# Designing a nanobody against a Deinococcales N-acetyltransferase

The target is a GNAT superfamily N-acetyltransferase from Deinococcales, or possibly one domain of it. The binding site consists mostly of loops, with a few helix and strand residues.

Target sequence: MTLLRRASPSDAGLIADLIRRAWAGTVAPESGGHRMTAAKILSRMQRGGGGLILEVAGEPAGSLHWSALEDDPQVWEVMGVGVLPAYRGRDLSARLLGAVEEAARAAGVRELRLAVRRDSTTARLVALYERGGYGLAPQLSYSHANPLTEPPVVLHKPLSQQVKL

Starting nanobody sequence: QVQLQESGGGLVQAGGSLRLSCAASGRTFSLDRMGWFRQAPGKEREFVAAIRLSDGSTNYADSVKGRFTISRDNAKNTVYLQMNSLKPEDTAVYYCAAVEYSSIDEDDIYWGQGTQVTVSS

In silico complex, binder last:
């Protein structure tokens, strides 16, 4: 049984743990992913944001979180999308992404954005998000990009207000 | 998990030189790049220089090119900023910064506490 739920502030530690565990099999042990903390997740969620947790048979299996852009609260930046290795191959990332899109539409958000690191996983992650309806957006910047590294690949998904009336 | 300690700041006359040092400690094996930023009173923190630890490649802000040189000593986990031909507009707190592999987020930067550089005319 699979359950999607909205994260509360008390879930920040769980989300940080899920991110660390989801990265453990897919990136070098030296990578920055192991540094994710509850405080960092909470800070991001409190900036007009939130989080989603996906559970399988009552066990946390994946998550994502987001913030609203500081200068444009109708744009959300989605971060930390991940599913634990034991639960991969079941389209759970697509379910998480569909759920945040549903939440964004309900909140009047007009655009979702996300950033993909530039490494050996880039092509796979871009393909994953393109299947979710995201497109490459080379004209856009990740609002929290660190200036010491190459800018990440940004993808976006306009959430059409072209509701045909 | 990584601590950065700057040294070498101080007061110098225009046209003079200073050399800043930044020693990294802790889990330094995961560091990809180190660099320097500076912040003058009332201004935003700005990029100065960076070096990739694996191959020594460097990048500089236009305002310091030809006057500043960043270098590394990987055995000591230390980077240096040699600042020559100093101008009053170089007056700032200089911060050491470091990032690990695959970091894309500004929140993943390790920062030092800063060292003051004052260039008098």
């Amino acid at each position: 049984m699979t359950l999607l739920r909205r994260a509360s502030p008390s879930d920040a530690g769980l989300i940080a743990d899920l991110i660390r565990r989801a990265w453990a099999g897919t990136v070098a042990p030296e990578s920055g992913g192991h540094r994710m903390t509850a405080a960092k997740i909470l800070s991001r969620m409190q900036r007009g944001g939130g989080g989603l947790i996906l559970e399988v048979a009552g066990e946390p299996a994946g998550s994502l979180h987001w913030s609203a852009l500081e200068d444009d609260p109708q744009v959300w930046e989605v971060m930390g999308v991940g599913v634990l290795p034991a639960y991969r191959g079941r389209d759970l990332s697509a379910r998480l992404l569909g759920a945040v899109e549903e939440a964004a539409r309900a909140a009047g958000v007009r655009e979702l954005r996300l950033a993909v690191r530039r490494d050996s996983t880039t092509a796979r992650l871009v393909a994953l998000y393109e299947r979710g309806g995201y497109g490459l957006a080379p004209q856009l910047s990740y609002s929290h990009a660190n200036p010491l590294t190459e800018p990440p690949v940004v993808l976006h998904k306009p959430l059409s207000q072209q509701v045909k009336l | 998990q990584v601590q950065l300690q700057e040294s070498g700041g101080g007061l110098v006359q225009a046209g003079g030189s200073l050399r800043l040092s930044c020693a990294a400690s802790g889990r330094t094996f995961s560091l990809d790049r180190m660099g320097w930023f500076r912040q003058a009173p009332g201004k935003e923190r700005e990029f100065v220089a960076a070096i990739r630890l694996s191959d020594g490649s460097t990048n500089y802000a236009d305002s310091v090119k030809g006057r500043f040189t960043i270098s590394r000593d990987n055995a000591k986990n230390t980077v240096y900023l040699q600042m020559n031909s100093l101008k009053p507009e170089d007056t700032a707190v200089y911060y050491c910064a470091a990032v690990e592999y695959s970091s894309i987020d500004e929140d993943d930067i390790y920062w030092g506490q800063g060292t003051q550089v004052t260039v008098s005319s």

Numbering runs sequentially along each chain and follows no antibody scheme. All structures and outcomes here come from computation, not experiment.

The site includes the target's basic Arg35, Lys40 and Arg44, a stretch from Ala115 to Asp119, and a loop from Tyr142 to Pro152. The starting nanobody reaches these mainly through CDR3. Each variant is built on the best design so far, called the template, and compared with it.

## 1. S103T

Relative to the template, S103T is predicted to weaken the interaction with the target. In CDR3, Ser103 uses its backbone to hydrogen-bond with the target's Asn146 and Thr149. Threonine keeps the hydroxyl but adds a methyl branch near that backbone, which may disturb the fit. The variant has no reliable pose to confirm this, and serine stays.

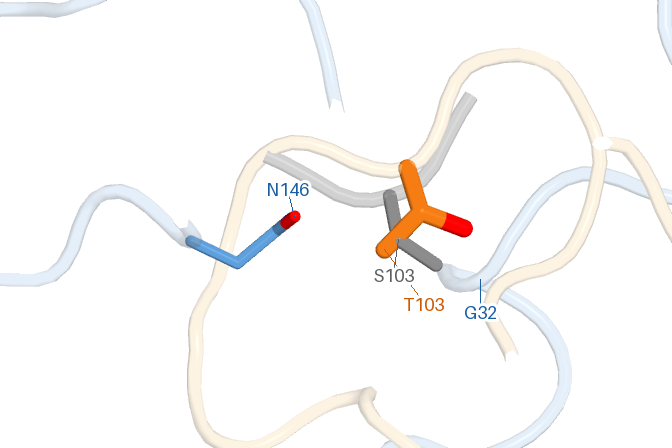
S103T near target Gly32 and Asn146, with the old side chain in gray, the new one in orange and target residues in blue. The close-ups each come from a single predicted structure, whose polar contacts are dashed; some don't hold up in repeat predictions, and the text doesn't count them.

## 2. G35L

With G35L, affinity is expected to fall sharply. Gly35 in CDR1 only grazes the target's Leu148, and with leucine there the nanobody cannot be placed with confidence. Glycine has no side chain, so a plausible explanation is that the position lacks room for a bulky one. The template is unchanged.

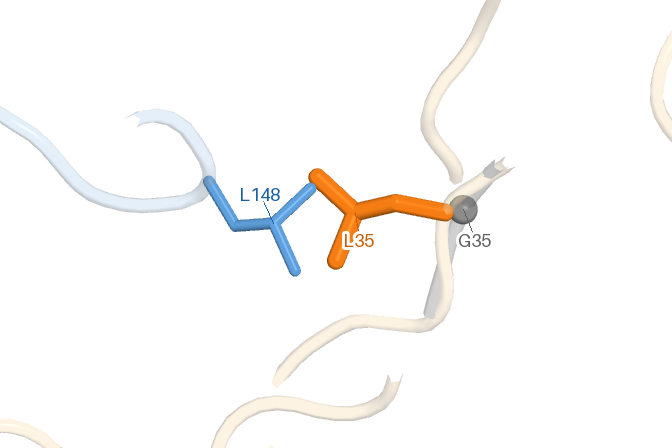
G35L beside target Leu148, with the variant laid onto the template's pose.

## 3. S102I+D107N+D108Q

The short version for S102I+D107N+D108Q: much worse predicted binding. In the template's CDR3, Ser102 hydrogen-bonds to target Asp119, while Asp107 rests against target Lys40 and Asp108 forms a salt bridge with it. The variant removes the hydroxyl and the negative charges, and no dependable pose emerges. Added bulk or weaker attraction to the basic patch could be responsible. None of the mutations is kept.

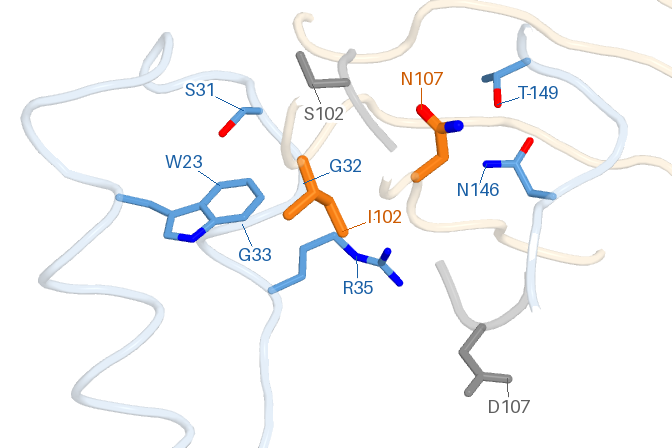
S102I and D107N laid onto the template's pose, with target Trp23, Arg35, Asn146 and Thr149.

## 4. V99A+E100R

The V99A+E100R substitutions enhance predicted affinity. In CDR3, the smaller Ala99 still touches target Leu148. Binder position 100 gives up its salt bridge to target Arg35 and, as arginine, lies against target Glu30, where a positive charge may be welcome.

Elsewhere, the binder's Ser102, Asp108 and Ile109 gain packing against the target's Asp119, Gly32 and Leu148, respectively, while binder Ile104 loses contact with target Tyr142. The loop seems to settle differently, though neither mutation can be credited alone. This variant becomes the template.

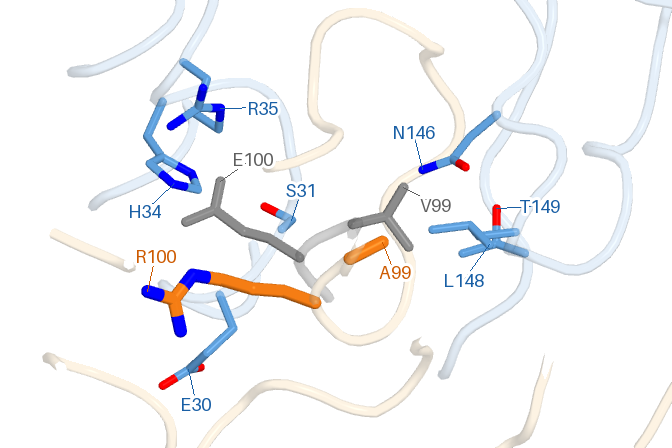
V99A and E100R with target Glu30, Arg35 and Leu148.

## 5. R33T+A97V+Y110R

Relative to the template, R33T+A97V+Y110R makes the modelled interaction far weaker. Arg33 in CDR1 lies along the target's Leu148 and Thr149 and hydrogen-bonds to that leucine's backbone. In CDR3, Ala97 brushes the same leucine, and Tyr110 hydrogen-bonds to target His34 and leans on target Arg35. The variant's pose is uncertain, but threonine may lack the reach, and arginine may be repelled by target Arg35. The template stands.

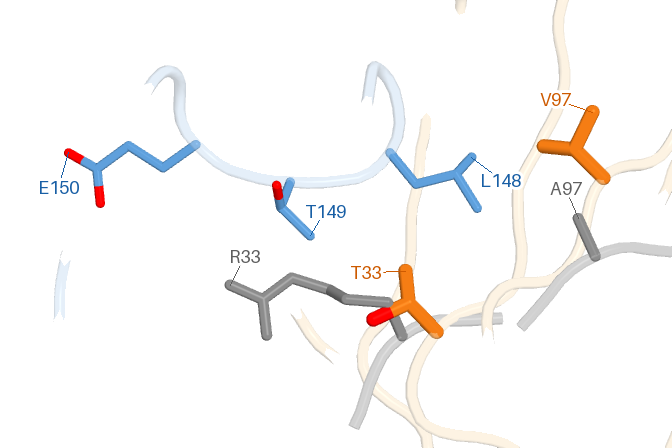
R33T and A97V with target Leu148, Thr149 and Glu150.

## 6. A50S

With A50S, predicted affinity stays about where it is. This CDR2 position makes only glancing contact with target Leu148, as either alanine or serine, so the added hydroxyl appears to be tolerated without contributing much. The template keeps alanine.

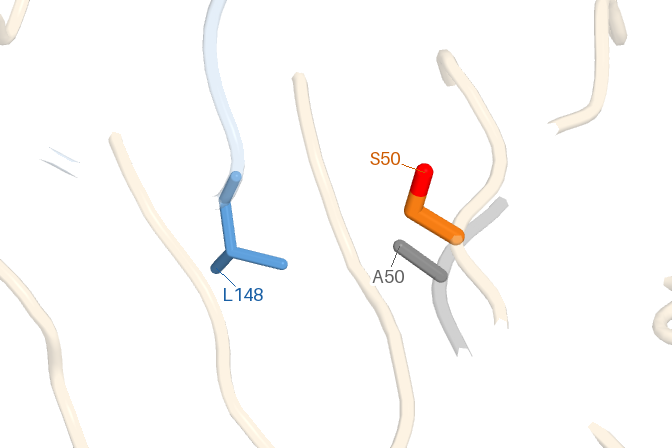
A50S beside target Leu148.

## 7. R33H+A50S+I104Y

The short version for R33H+A50S+I104Y: better predicted binding. Like isoleucine, Tyr104 in CDR3 sits against the target's Ala115, Arg117 and Pro152 and pairs its backbone with that of target Asn146. It also reaches target Tyr142 and adds hydrogen bonding to Asn146. His33 in CDR1 retains the packing against target Leu148 and Thr149 but loses the hydrogen bond, and binder Ser50 remains peripheral.

Framework Phe47 now meets target Pro147, binder Ala99 eases away from target Leu148, and a backbone hydrogen bond to target Asn146 passes from binder Ser103 to Asp105. Since A50S alone is neutral, the gain probably involves the other mutations, perhaps through the aromatic ring filling its niche more fully. All three enter the template.

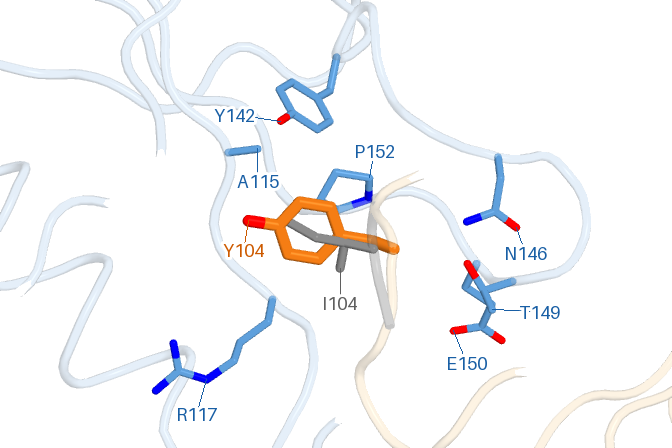
I104Y among target Ala115, Arg117, Tyr142, Asn146 and Pro152.

## 8. S50A+Y101P+D105Q

The S50A+Y101P+D105Q substitutions greatly reduce computed affinity. In the template's CDR3, Asp105 forms a salt bridge with target Arg44 and hydrogen-bonds to target Tyr142, while Tyr101 touches target Glu30 and Asp119. Glutamine lacks the charge, and proline removes the aromatic ring while constraining the backbone. Either seems a likelier cause than reverting the peripheral binder Ser50. The variant has no trustworthy pose and is dropped.

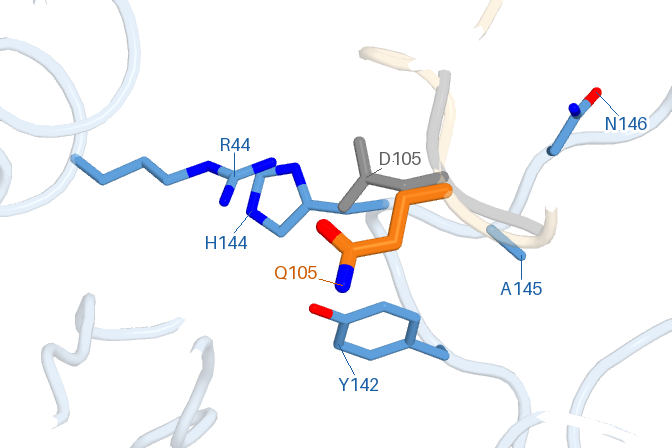
D105Q with target Arg44, Tyr142, His144 and Asn146.

## 9. S102L+Y110H

Relative to the template, S102L+Y110H is predicted to make the interaction much weaker. Binder Leu102 keeps serine's contact with target Asp119 and extends to target Trp23 and Val27. However, binder His110 loses tyrosine's hold on target His34 and Arg35, and binder Tyr101 parts from target Asp119. New hydrophobic contacts do not guarantee a better design, and the template is retained.

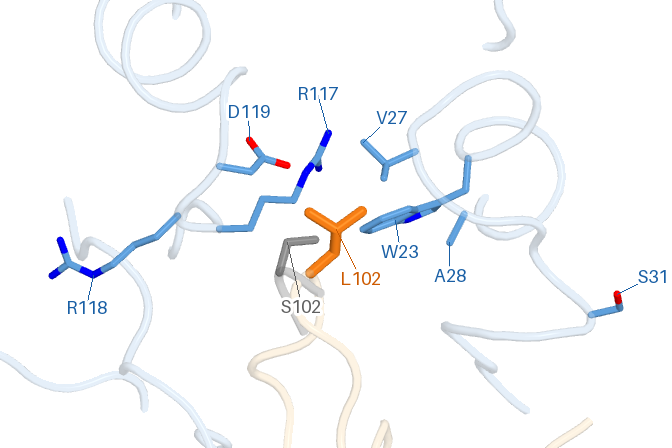
S102L with target Trp23, Val27 and Asp119.

## 10. Y104V+D105N

With Y104V+D105N, affinity is expected to drop steeply. Valine is probably too short to span the surface that binder Tyr104 covers, including target Ala115 and Tyr142. Asparagine resembles binder Asp105 in shape but cannot form its salt bridge with target Arg44. The effects cannot be separated, the pose is unresolved, and neither mutation is kept.

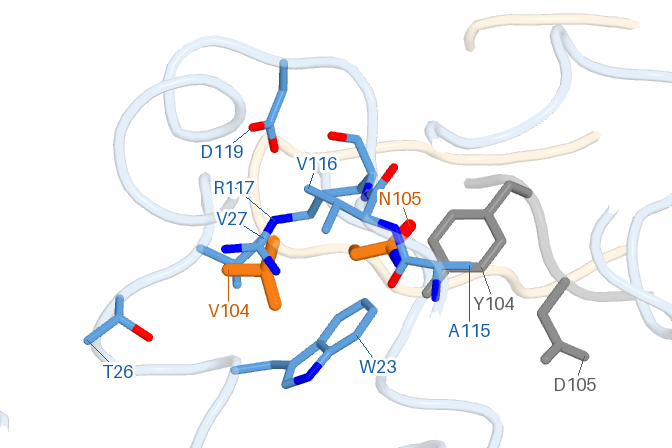
Y104V and D105N laid onto the template's pose, with target Trp23, Ala115, Arg117 and Asp119.

## 11. A97W+D107Y+Y110Q

The short version for A97W+D107Y+Y110Q: far worse binding is predicted. In this template, binder Asp107 touches target Lys40 and forms a salt bridge with target Arg44, which tyrosine cannot do. The variant also replaces binder Tyr110, the partner of target His34 and Arg35, and puts a large ring where binder Ala97 skims target Leu148. Lost contacts and crowding are both plausible, but no convincing pose distinguishes them. The template stays.

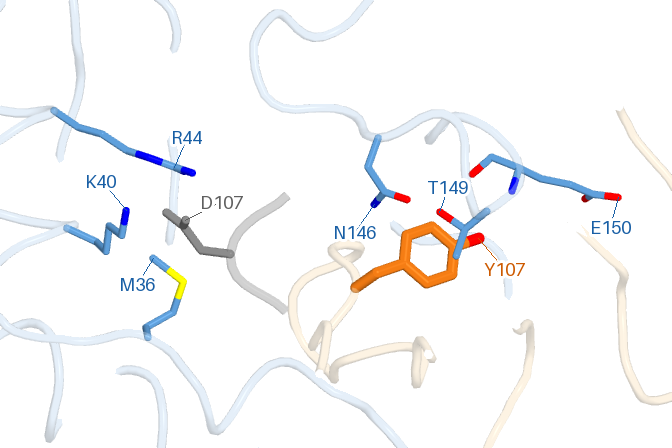
D107Y laid onto the template's pose, with target Met36, Lys40 and Arg44.

## 12. A99V+S102D+Y104W

The A99V+S102D+Y104W substitutions sharply reduce predicted affinity and leave the pose in doubt. Binder Ser102 sits against target Asp119, so aspartate there would bring like charges together. Tryptophan may also overfill the niche of binder Tyr104. Valine at binder position 99, near target Leu148, is less suspect because the starting design accommodates it. All three are discarded.

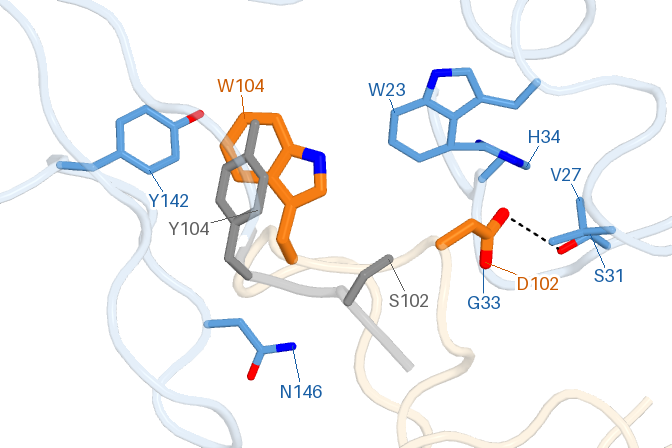
S102D and Y104W with target Trp23, Val27, Tyr142 and Asn146.

## 13. R52K+A98Y+S102A

Relative to the template, R52K+A98Y+S102A strengthens the modelled interaction. Binder Ala102 keeps the contact with target Asp119 and adds target Arg117, suggesting that a small nonpolar side chain fits well. Lys52 in CDR2 loses arginine's salt bridge to target Glu150, and Tyr98 in CDR3, like alanine, scarcely reaches target Leu148.

The binder's Ala99 and Asp107 gain packing against target Leu148 and Met36, respectively, while its Tyr104 loses some hydrogen bonding to target Asn146. No mutation is isolated, and the set becomes the template.

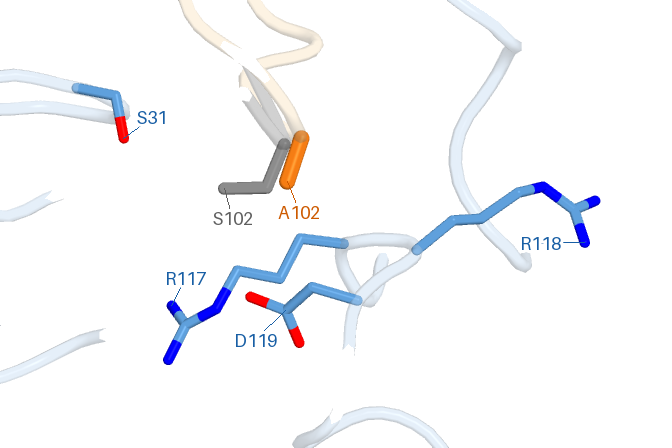
S102A with target Ser31, Arg117, Arg118 and Asp119.

## 14. Y104F+D105V+I109Y

With Y104F+D105V+I109Y, a large decrease in affinity is expected. The pose shifts: binder Phe104 moves to target Ile19 and Gly80, and binder Val105 takes over the surface around target Ala115, Arg117 and Pro152. Binder Tyr109 stays by target Asn146 and Leu148 and adds Pro147.

Gone are tyrosine's hydrogen bond to the backbone of target Ala115 and aspartate's bonds to target Arg44 and Tyr142. These polar contacts may hold CDR3 in register. New ones, including a salt bridge from binder Arg100 to target Glu30, apparently do not compensate. The template is unchanged.

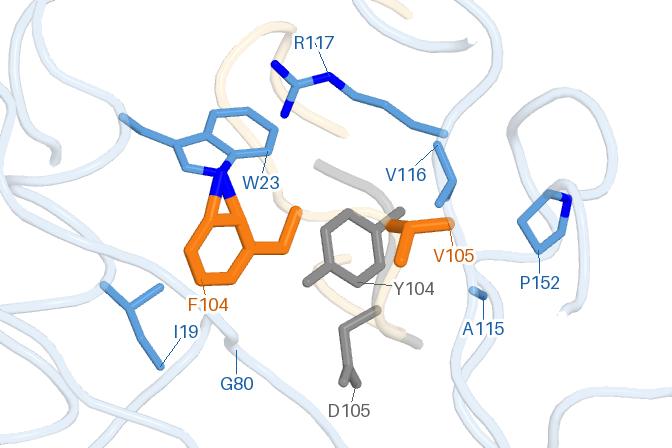
Y104F and D105V with target Ile19, Gly80, Ala115 and Arg117, the template laid onto the variant's pose.

## 15. A99G+D108W

The short version for A99G+D108W: much poorer computed binding, with no settled pose. Glycine removes the methyl group that binder Ala99 presents to target Leu148 and may loosen CDR3. Binder Asp108 only skirts the target's His34, Arg35 and Met36, but tryptophan could crowd that loop and removes a charge complementary to it. Neither mutation is carried forward.

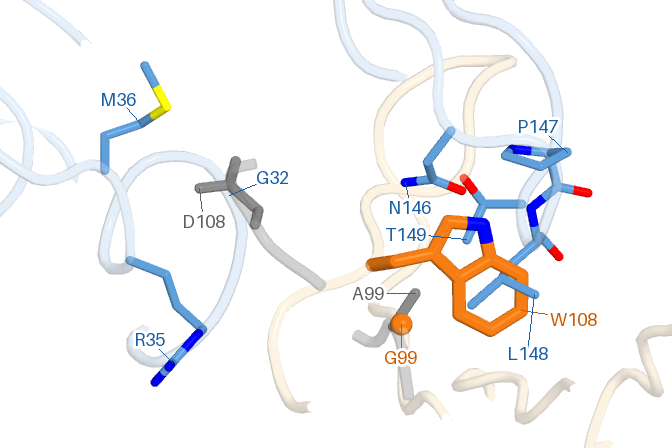
A99G and D108W laid onto the template's pose, with target Arg35, Met36 and Leu148.

## 16. Y101V+D105T+D107S

The Y101V+D105T+D107S substitutions greatly lower predicted affinity. The template's Asp105 forms a salt bridge with target Arg44, its Asp107 pairs with target Lys40 and Arg44, and its Tyr101 touches target Asp119. The variant cannot be positioned reliably, plausibly because neutral hydroxyls are poor replacements for carboxylates facing a basic helix. It is set aside.

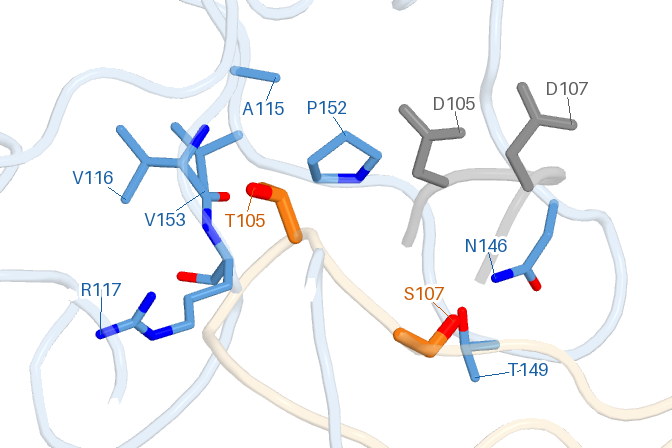
D105T and D107S laid onto the template's pose, with target Ala115, Arg117, Asn146 and Pro152.

## 17. F29S

Relative to the template, F29S is predicted to strengthen the interaction. This CDR1 position hardly touches target Glu30 before or after, so its own contacts do not explain the gain. Elsewhere, binder Lys52 and Glu106 gain salt bridges to target Glu150 and Arg44, respectively, and binder Tyr101 meets target Ala28. Binder Asp107 loses its salt bridges, and binder Arg100 leaves target Ser31. The effect may be indirect, and the mutation is kept.

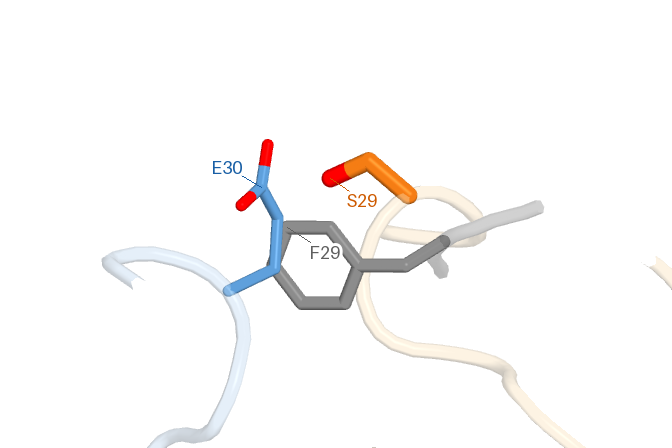
F29S near target Glu30.

## What this target wants from a binder

The best design carries F29S+R33H+A50S+R52K+A98Y+V99A+E100R+S102A+I104Y. Its interface is modelled with confidence, and it is predicted to bind far better than the starting nanobody.

Final sequence: QVQLQESGGGLVQAGGSLRLSCAASGRTSSLDHMGWFRQAPGKEREFVASIKLSDGSTNYADSVKGRFTISRDNAKNTVYLQMNSLKPEDTAVYYCAYARYASYDEDDIYWGQGTQVTVSS

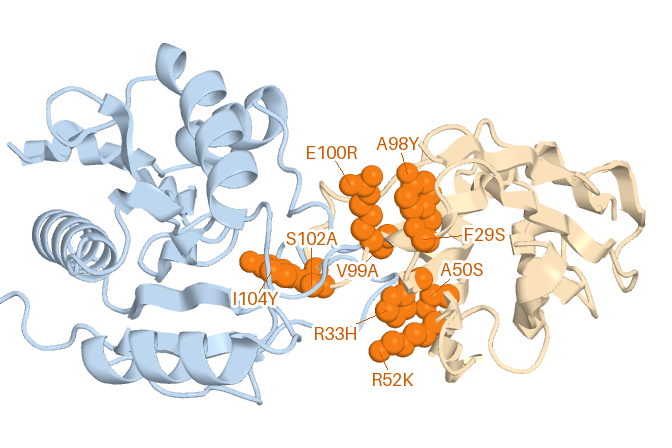
The final complex, with the target in pale blue, the binder in pale orange and side chains that differ from the start as orange spheres.

The predictions favor a CDR3 with tyrosine at 104, nestled among the target's Ala115, Arg117, Tyr142 and Pro152, followed by an acidic run. Binder Asp105 and Glu106 pair with target Arg44, binder Asp107 lies against target Thr37 and Lys40, and binder Asp108 pairs with target Arg35, which also supports binder Tyr110. Small residues appear to suit binder positions 99, 102 and 103, perhaps letting the backbone approach closely enough to hydrogen-bond. Outside CDR3, the binder's His33, Phe37, Phe47 and Ser50 gather around target Leu148, and serine is preferred to phenylalanine at binder position 29.

The predictions disfavor leucine at binder position 35 and threonine at 103, each tested alone. They also argue against neutralizing the binder's Asp105, Asp107 or Asp108, replacing its Tyr101 or Tyr110, or enlarging its residues 97 and 102, although those warnings rest on combined mutations and are less certain for any single position.